# Side-chain replacements in a nanobody against ribosomal protein S20

The target is 30S ribosomal protein S20 from Rubrivirga.

Target sequence: MPQHKSAAKRVRQDAKRRLRNRYQKVRLRTLVKEIQSETDPADAQAKLNAAKAQIDRLAGRRVVHPNTAARVKSQLERHVQTLG

Starting nanobody, numbered sequentially rather than by antibody convention: QVQLVETGGGLVQAGGSLRLSCAASGRTFTPNLMAWFRQAPGTEREFVALISYDGKTRYADSVKGRFVISRDNDKNMAYLQMNSLKSEDTAIYYCGAILIDDDDDPTSADYYDYWGQGTQVTVSS

In silico complex, binder last:
């Protein structure tokens, strides 16, 4: 029954993928919090550029829904614009 | 800088109703997930209800059928309608928020980045 071996491998791969995705989301949430607390416009812009790249990467992998990604990027862009 | 402010708490008789409100300030910020947690003395914060940006909801078993969560994204508000209140519902109720929806279990307080100061709900017998 080749499906039994393939199913076990799939379960292990899914578990590893789930942990990796969680880690990437935690990193993004941390970066978002840093942007929201940053007061220097240049530093905030640099962090924003990094966050947008990460959001796009996660959306391309469907770790984050594309609509959520677009909304979050827009919100962060507006926030940084308020800094200067 | 996101601030959450809870209102609507108070003293109510068992069987009564209260409506809590949570205002998320920070003009450029609308959370993807808003939730209510509660904490009685000597306990950890426990999940009550959550609502996503798209209006999807989830409830703790202890409040299903009695509590209704809703939100108004344009006003950046979340609401908790609490009906058929029991003495065991007595607690400080906290509004929490997450900017990005998570595939992880959002019923854990550890995953929330923003919290309000809490509003007291006291249910007398």
């Amino acid at each position: 029954m080749p499906q039994h071996k393939s199913a076990a491998k799939r379960v292990r791969q899914d578990a590893k993928r789930r942990l990796r995705n969680r880690y990437q989301k935690v990193r993004l949430r941390t970066l978002v919090k840093e942007i929201q607390s940053e007061t220097d416009p240049a530093d905030a812009q640099a962090k924003l550029n990094a966050a947008k790249a990460q959001i796009d990467r996660l959306a391309g992998r469907r770790v984050v829904h594309p609509n959520t990604a677009a909304r979050v990027k827009s919100q962060l862009e507006r926030h940084v614009q308020t800094l200067g | 800088q996101v601030q959450l402010v809870e209102t609507g708490g108070g003293l109510v008789q068992a069987g009564g109703s209260l409506r809590l409100s949570c205002a998320a300030s920070g003009r450029t910020f609308t959370p993807n997930l808003m939730a209510w947690f509660r904490q009685a003395p000597g306990t950890e914060r426990e999940f009550v209800a959550l609502i996503s940006y798209d209006g999807k909801t989830r409830y703790a078993d202890s409040v299903k059928g009695r509590f209704v969560i809703s939100r108004d994204n344009d006003k950046n508000m979340a609401y908790l309608q609490m009906n058929s209140l029991k003495s065991e519902d007595t607690a400080i109720y906290y509004c929490g928020a997450i900017l990005i929806d998570d595939d992880d279990d959002p019923t854990s307080a550890d995953y929330y980045d923003y919290w309000g100061q809490g509003t007291q709900v006291t249910v007398s017998s």

All structures and binding outcomes here are computed, not measured.

## Step 1: I100F

I100F, in CDR3, leaves predicted binding about the same. Isoleucine packs against the target's hydrophobic Leu28, Val64 and Val72. The larger phenylalanine also reaches Thr68, to no evident advantage, so the starting nanobody remains the working design.

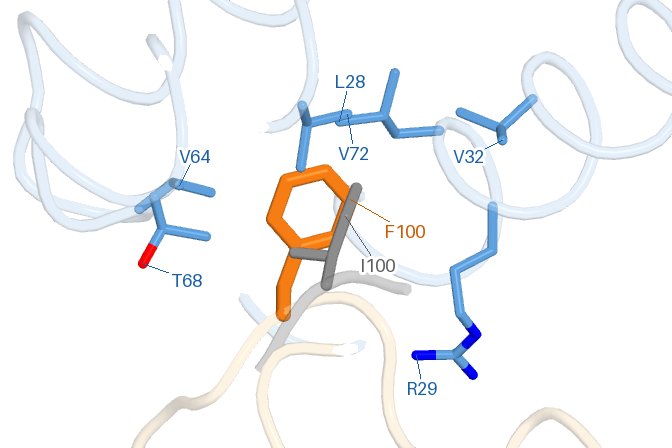
I100F near Leu28, Val64, Thr68 and Val72, with the old side chain gray, the new one orange and target residues blue. Throughout, dashed lines are the polar contacts of just the one model drawn; only those that persist from model to model count as bonds in the text.

## Step 2: D102A

With D102A in CDR3, the modelled interaction holds level. Aspartate's salt bridge to target Arg29 gives way to packing and a backbone hydrogen bond with target Lys25, which may compensate. Asp102 stays.

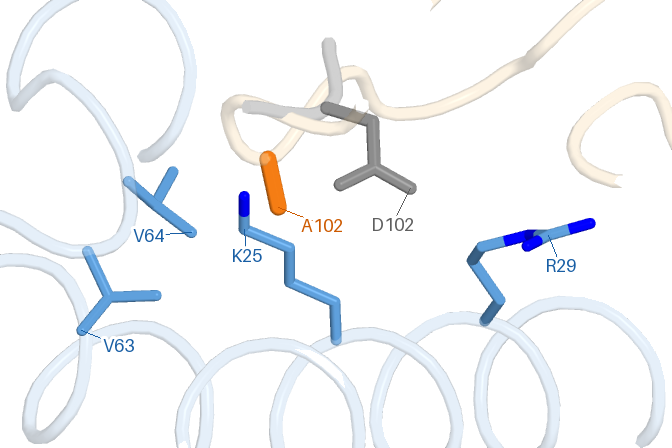
D102A beside target Lys25 and Arg29.

## Step 3: Y112W

The CDR3 replacement Y112W makes little predicted difference and is set aside. Neither aromatic ring touches the target steadily, although the binder's Leu99 loses its packing on target Val32 and Val72.

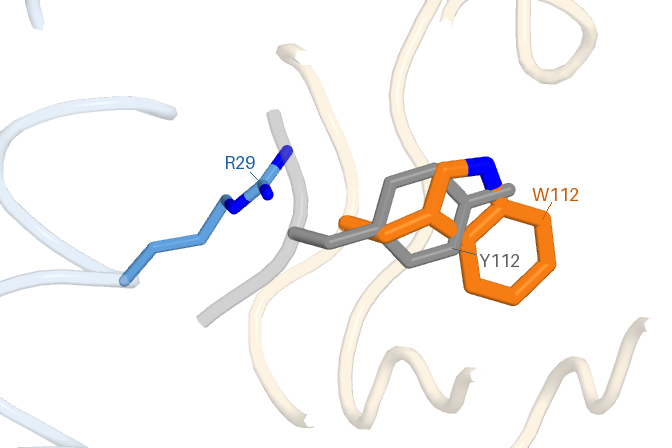
Y112W with target Arg29.

## Step 4: I98A

I98A, in CDR3, is predicted to strengthen binding and enters the working design. Isoleucine only grazes target Arg29 and alanine makes no steady contact, so the benefit is probably indirect, perhaps from the loops settling differently.

The binder's Thr28 gains a hydrogen bond to target His79, its Asn32 packs on Thr68, and its Asp54 forms a salt bridge with Arg71. Its Tyr114 gives up a hydrogen bond to Gln36.

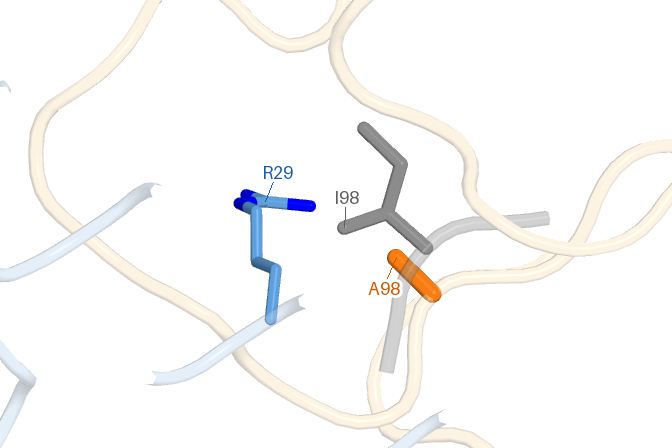
I98A with target Arg29.

## Step 5: Y114L

Y114L, at the end of CDR3, brings a predicted loss. Tyrosine packs against target Lys33, whereas the leucine variant has no reliable placement on the target. A flat ring may suit lysine's long hydrocarbon stem better than a branched chain does. Tyr114 stays.

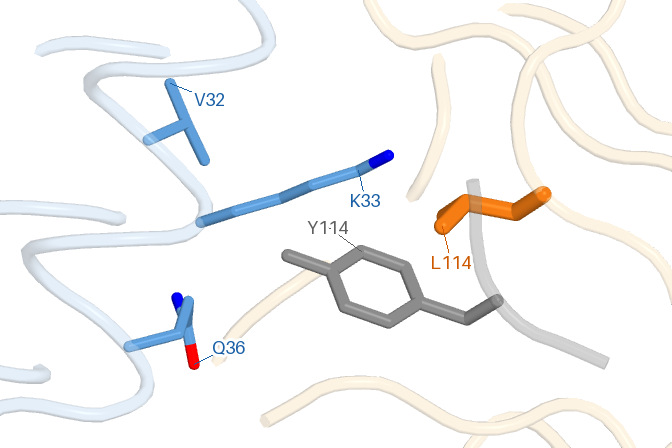
Y114L near target Val32, Lys33 and Gln36.

## Step 6: D113Y

The modelled interaction gets weaker with D113Y in CDR3, so aspartate is retained. It forms a salt bridge with target Arg29 and a backbone hydrogen bond with Lys33, packing against both. Tyrosine removes the negative charge between these basic residues, a plausible reason why the variant's position becomes uncertain.

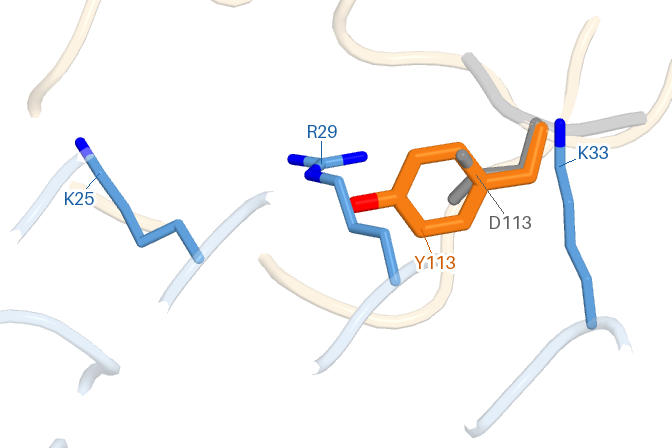
D113Y laid onto the earlier design's pose, near target Lys25, Arg29 and Lys33.

## Step 7: N32G

N32G, in CDR1, is predicted to diminish binding and is dropped. Asparagine packs on target Thr68 and hydrogen-bonds to Arg71, which glycine, lacking a side chain, hardly reaches. The binder's Phe29 picks up target Gln75, but the salt bridges from its Asp54 to Arg71 and its Asp102 to Arg29 disappear.

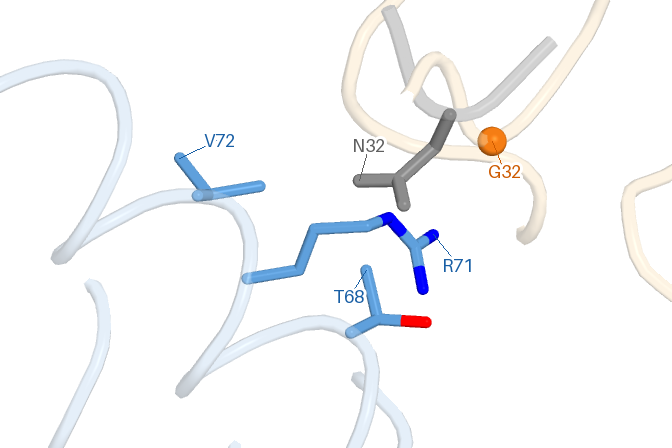
N32G near target Thr68, Arg71 and Val72.

## Step 8: Y53E

Y53E, in CDR2, produces a large predicted loss. Tyrosine packs on target Arg71, and aromatic rings pair well with arginine's flat, charged tip. Glutamate offers an opposite charge but no ring, and no convincing complex emerges. Tyr53 is kept.

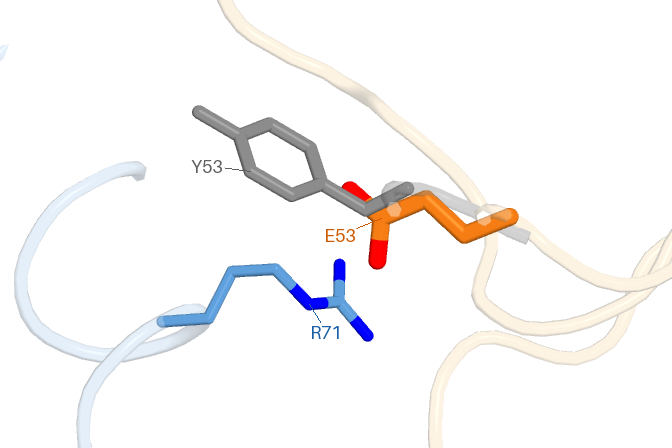
Y53E beside target Arg71.

## Step 9: Y114R

Y114R is predicted to weaken binding and is not adopted. The tyrosine ring against target Lys33 is gone, and the binder's placement becomes unreliable. Charge repulsion could contribute, but neutral leucine also fares worse, pointing to the lost tyrosine as the shared cause.

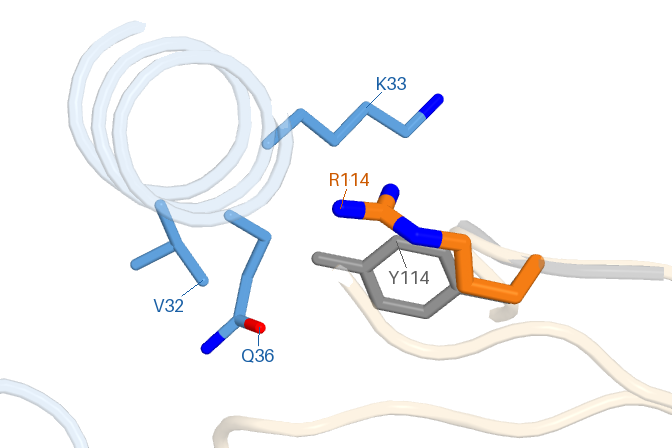
Y114R laid onto the earlier design's pose, near target Val32, Lys33 and Gln36.

## Step 10: Y112Q

Predicted binding is essentially unchanged by Y112Q. Like tyrosine, glutamine has no lasting target contact. The binder's Tyr114 regains its hydrogen bond to target Gln36, while contacts with target His79, His65 and Lys25 slip away. Position 112 appears tolerant, and tyrosine stays.

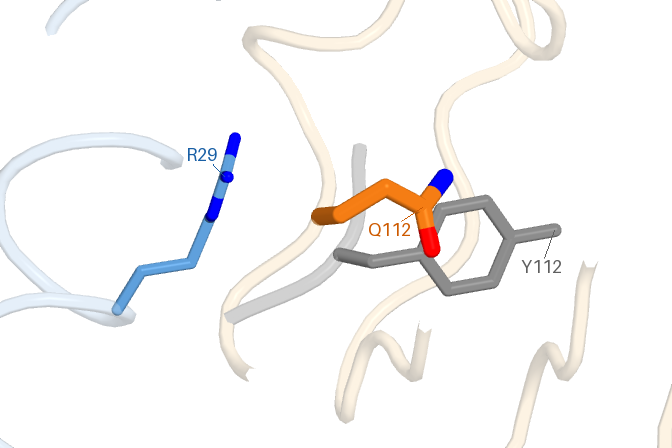
Y112Q with target Arg29.

## Step 11: D113F

D113F gives a predicted loss, leaving Asp113 in place. Phenylalanine cannot reproduce the salt bridge to target Arg29, and the variant finds no dependable pose. Both rings tried here fare worse, suggesting a need for aspartate's charge, its small size, or both.

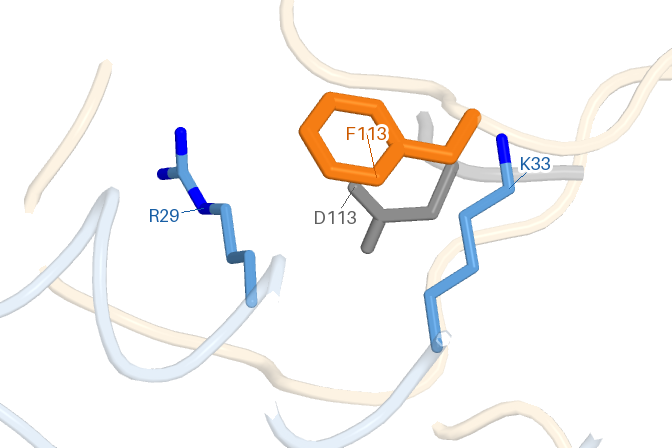
D113F near target Arg29 and Lys33.

## Step 12: Y53L

With Y53L, the modelled interaction gets weaker. Tyrosine's packing on target Arg71 gives way to an uncertain binding arrangement. Hydrophobic bulk alone apparently cannot stand in for this ring, so the working design keeps it.

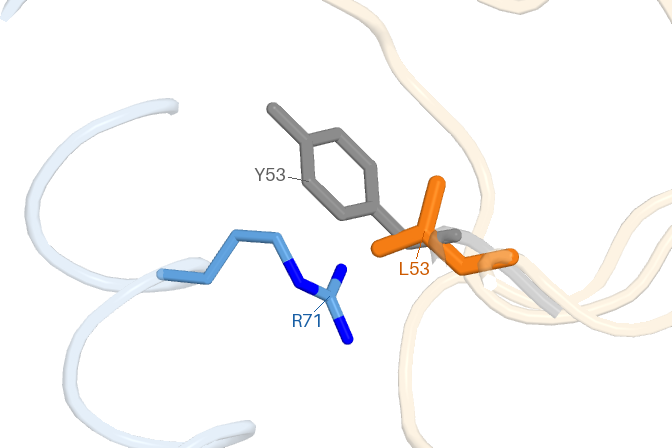
Y53L beside target Arg71.

## Step 13: L99N

L99N, in CDR3, is predicted to boost binding and joins I98A in the working design. Leucine packs on target Val32, Val72 and Leu76. Asparagine retains only Val32 but hydrogen-bonds to Gln36, suggesting that an amide suits this polar edge of the hydrophobic patch.

Other changes may contribute. The binder's Phe29 now packs on target Gln36, its Ile100 packs on Arg29, and its Asp101 hydrogen-bonds to Thr68, although some packing on target Thr68, His65 and Lys25 is lost.

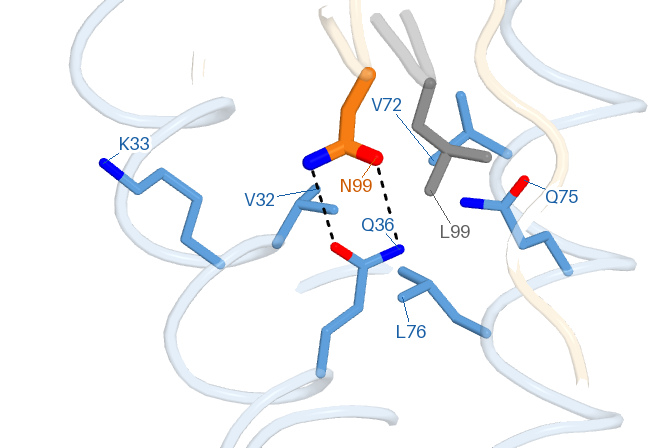
L99N among target Val32, Gln36, Val72 and Leu76.

## Step 14: T28Q

The CDR1 replacement T28Q is predicted to weaken binding and is discarded. Threonine packs on target Arg78 and His79 and hydrogen-bonds to the His79 backbone. The longer glutamine packs on and hydrogen-bonds to Arg78 but abandons His79. A new bond from the binder's Arg27 to target Thr82 apparently cannot offset this and the contacts lost at target Gln36, Thr68 and Arg71.

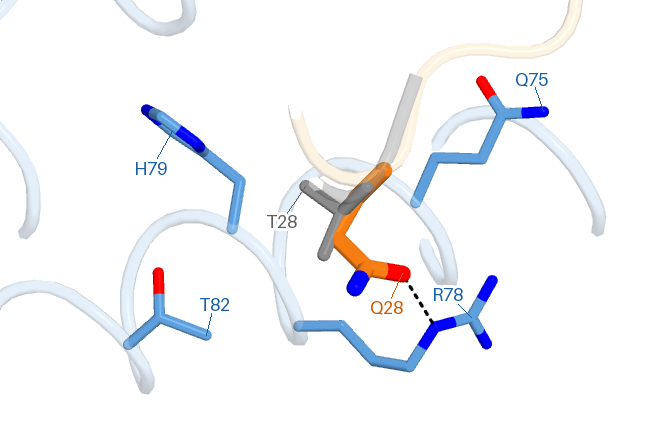
T28Q near target Arg78, His79 and Thr82.

## Step 15: I100V

A predicted loss follows I100V, so isoleucine stays. Valine still packs on target Leu28 and Arg29 but no longer on Val72, probably because it is shorter. The neighbouring binder residues Asn99 and Asp101 also lose their hydrogen bonds to target Gln36 and Thr68.

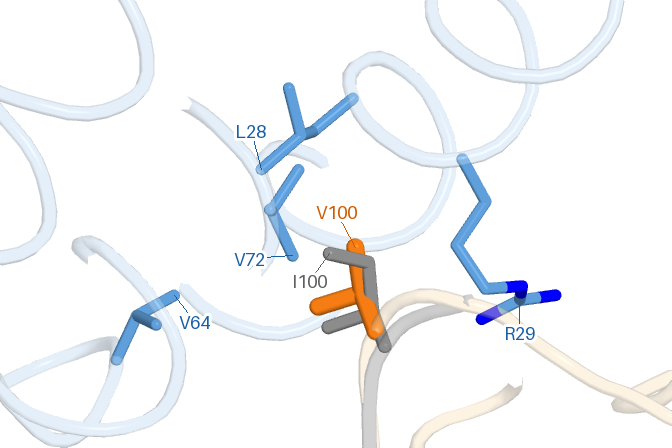
I100V among target Leu28, Arg29, Val64 and Val72.

## Step 16: I100F

I100F, now alongside I98A and L99N, yields a large predicted gain and enters the working design. Phenylalanine keeps isoleucine's packing on target Leu28, Arg29 and Val72 and extends it to Val32, Val64 and Thr68. The binder's Thr30 gains a hydrogen bond to target Arg78, while its Tyr111 lets go of Arg22.

The same replacement is neutral in step 1. The smaller residues at binder positions 98 and 99 may give the ring room to settle, though their separate roles are untested.

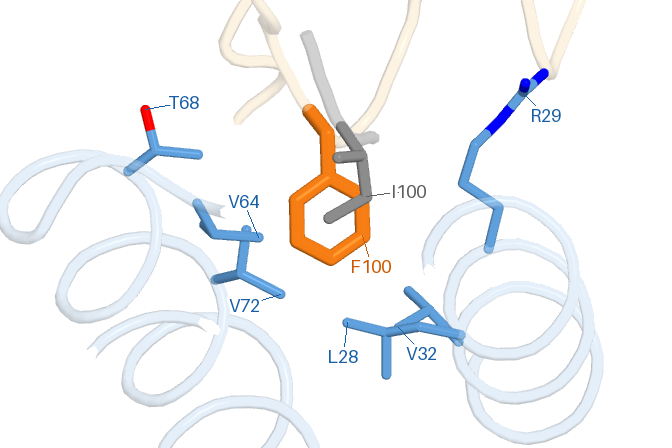
I100F among target Leu28, Arg29, Val32, Val64, Thr68 and Val72.

## Step 17: N32T

N32T is predicted to diminish binding, and Asn32 remains. Threonine preserves the hydrogen bond to target Arg71 but not the packing on Thr68. As with glycine, the binder's Asp54 loses its salt bridge to Arg71, so asparagine may help organize this region. The binder's Thr30 and Tyr114 also lose contacts with target Arg78 and Gln36.

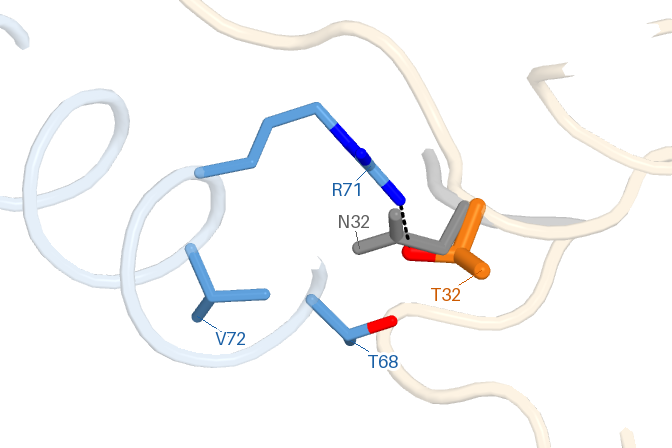
N32T near target Thr68, Arg71 and Val72.

## Step 18: Y53D

The modelled interaction gets much weaker with Y53D, which is not kept. Tyrosine's packing on target Arg71 is removed, and the binder has no trustworthy placement. Both acids fare especially poorly, perhaps because they lack the ring and also put negative charge beside the binder's own Asp54.

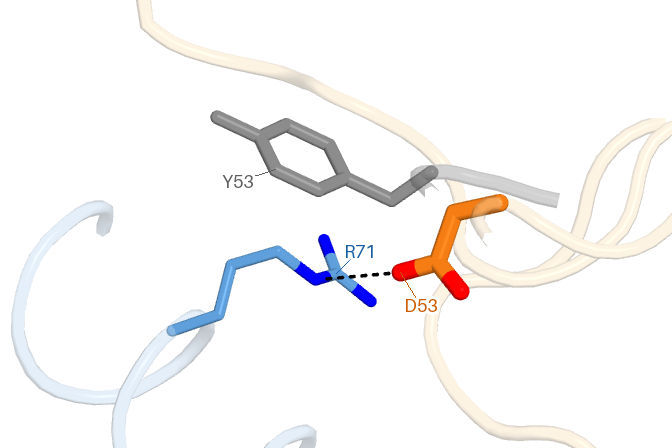
Y53D beside target Arg71.

## What this target wants from a binder

The best design carries I98A, L99N and I100F. It has a confidently modelled interface and is predicted to bind far more strongly than the starting nanobody.

Final sequence: QVQLVETGGGLVQAGGSLRLSCAASGRTFTPNLMAWFRQAPGTEREFVALISYDGKTRYADSVKGRFVISRDNDKNMAYLQMNSLKSEDTAIYYCGAANFDDDDDPTSADYYDYWGQGTQVTVSS

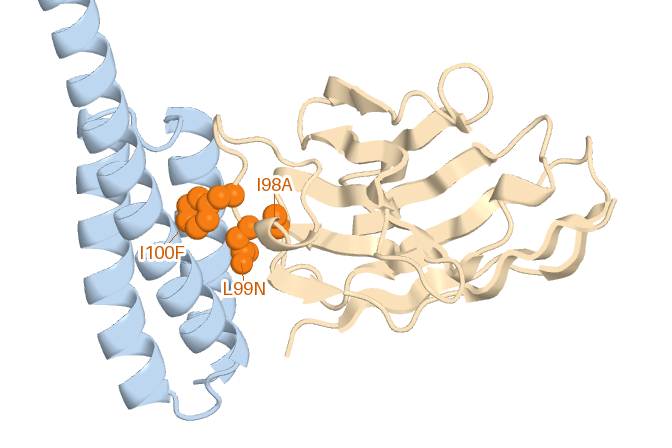
The final complex, with the target pale blue, the binder pale orange and side chains that differ from the start as orange spheres.

The predictions favor a large hydrophobic ring at binder position 100, covering the target patch around Leu28, Val32, Val64 and Val72. They favor it in company with a small Ala98 and a polar Asn99, which hydrogen-bonds to target Gln36 and Gln75.

Around this centre, acidic side chains meet the basic target: binder Asp113 pairs with Arg29, Asp54 with Arg71, and Asp102, Asp103 and Asp104 with Lys25. The predictions also prefer tyrosine at binder position 53 against Arg71 and at 114 near Gln36, along with asparagine at 32 for Thr68 and Arg71, and a compact threonine at 28 for Arg78 and His79. Binder positions 102 and 112 tolerate the replacements tried.

The changes to avoid, on these predictions, are shrinking position 100, putting a ring at 113, lengthening Thr28 to glutamine, trimming Asn32, and giving up Tyr53 or Tyr114. Even against a positively charged target, an acid is a poor trade for the ring that packs on Arg71.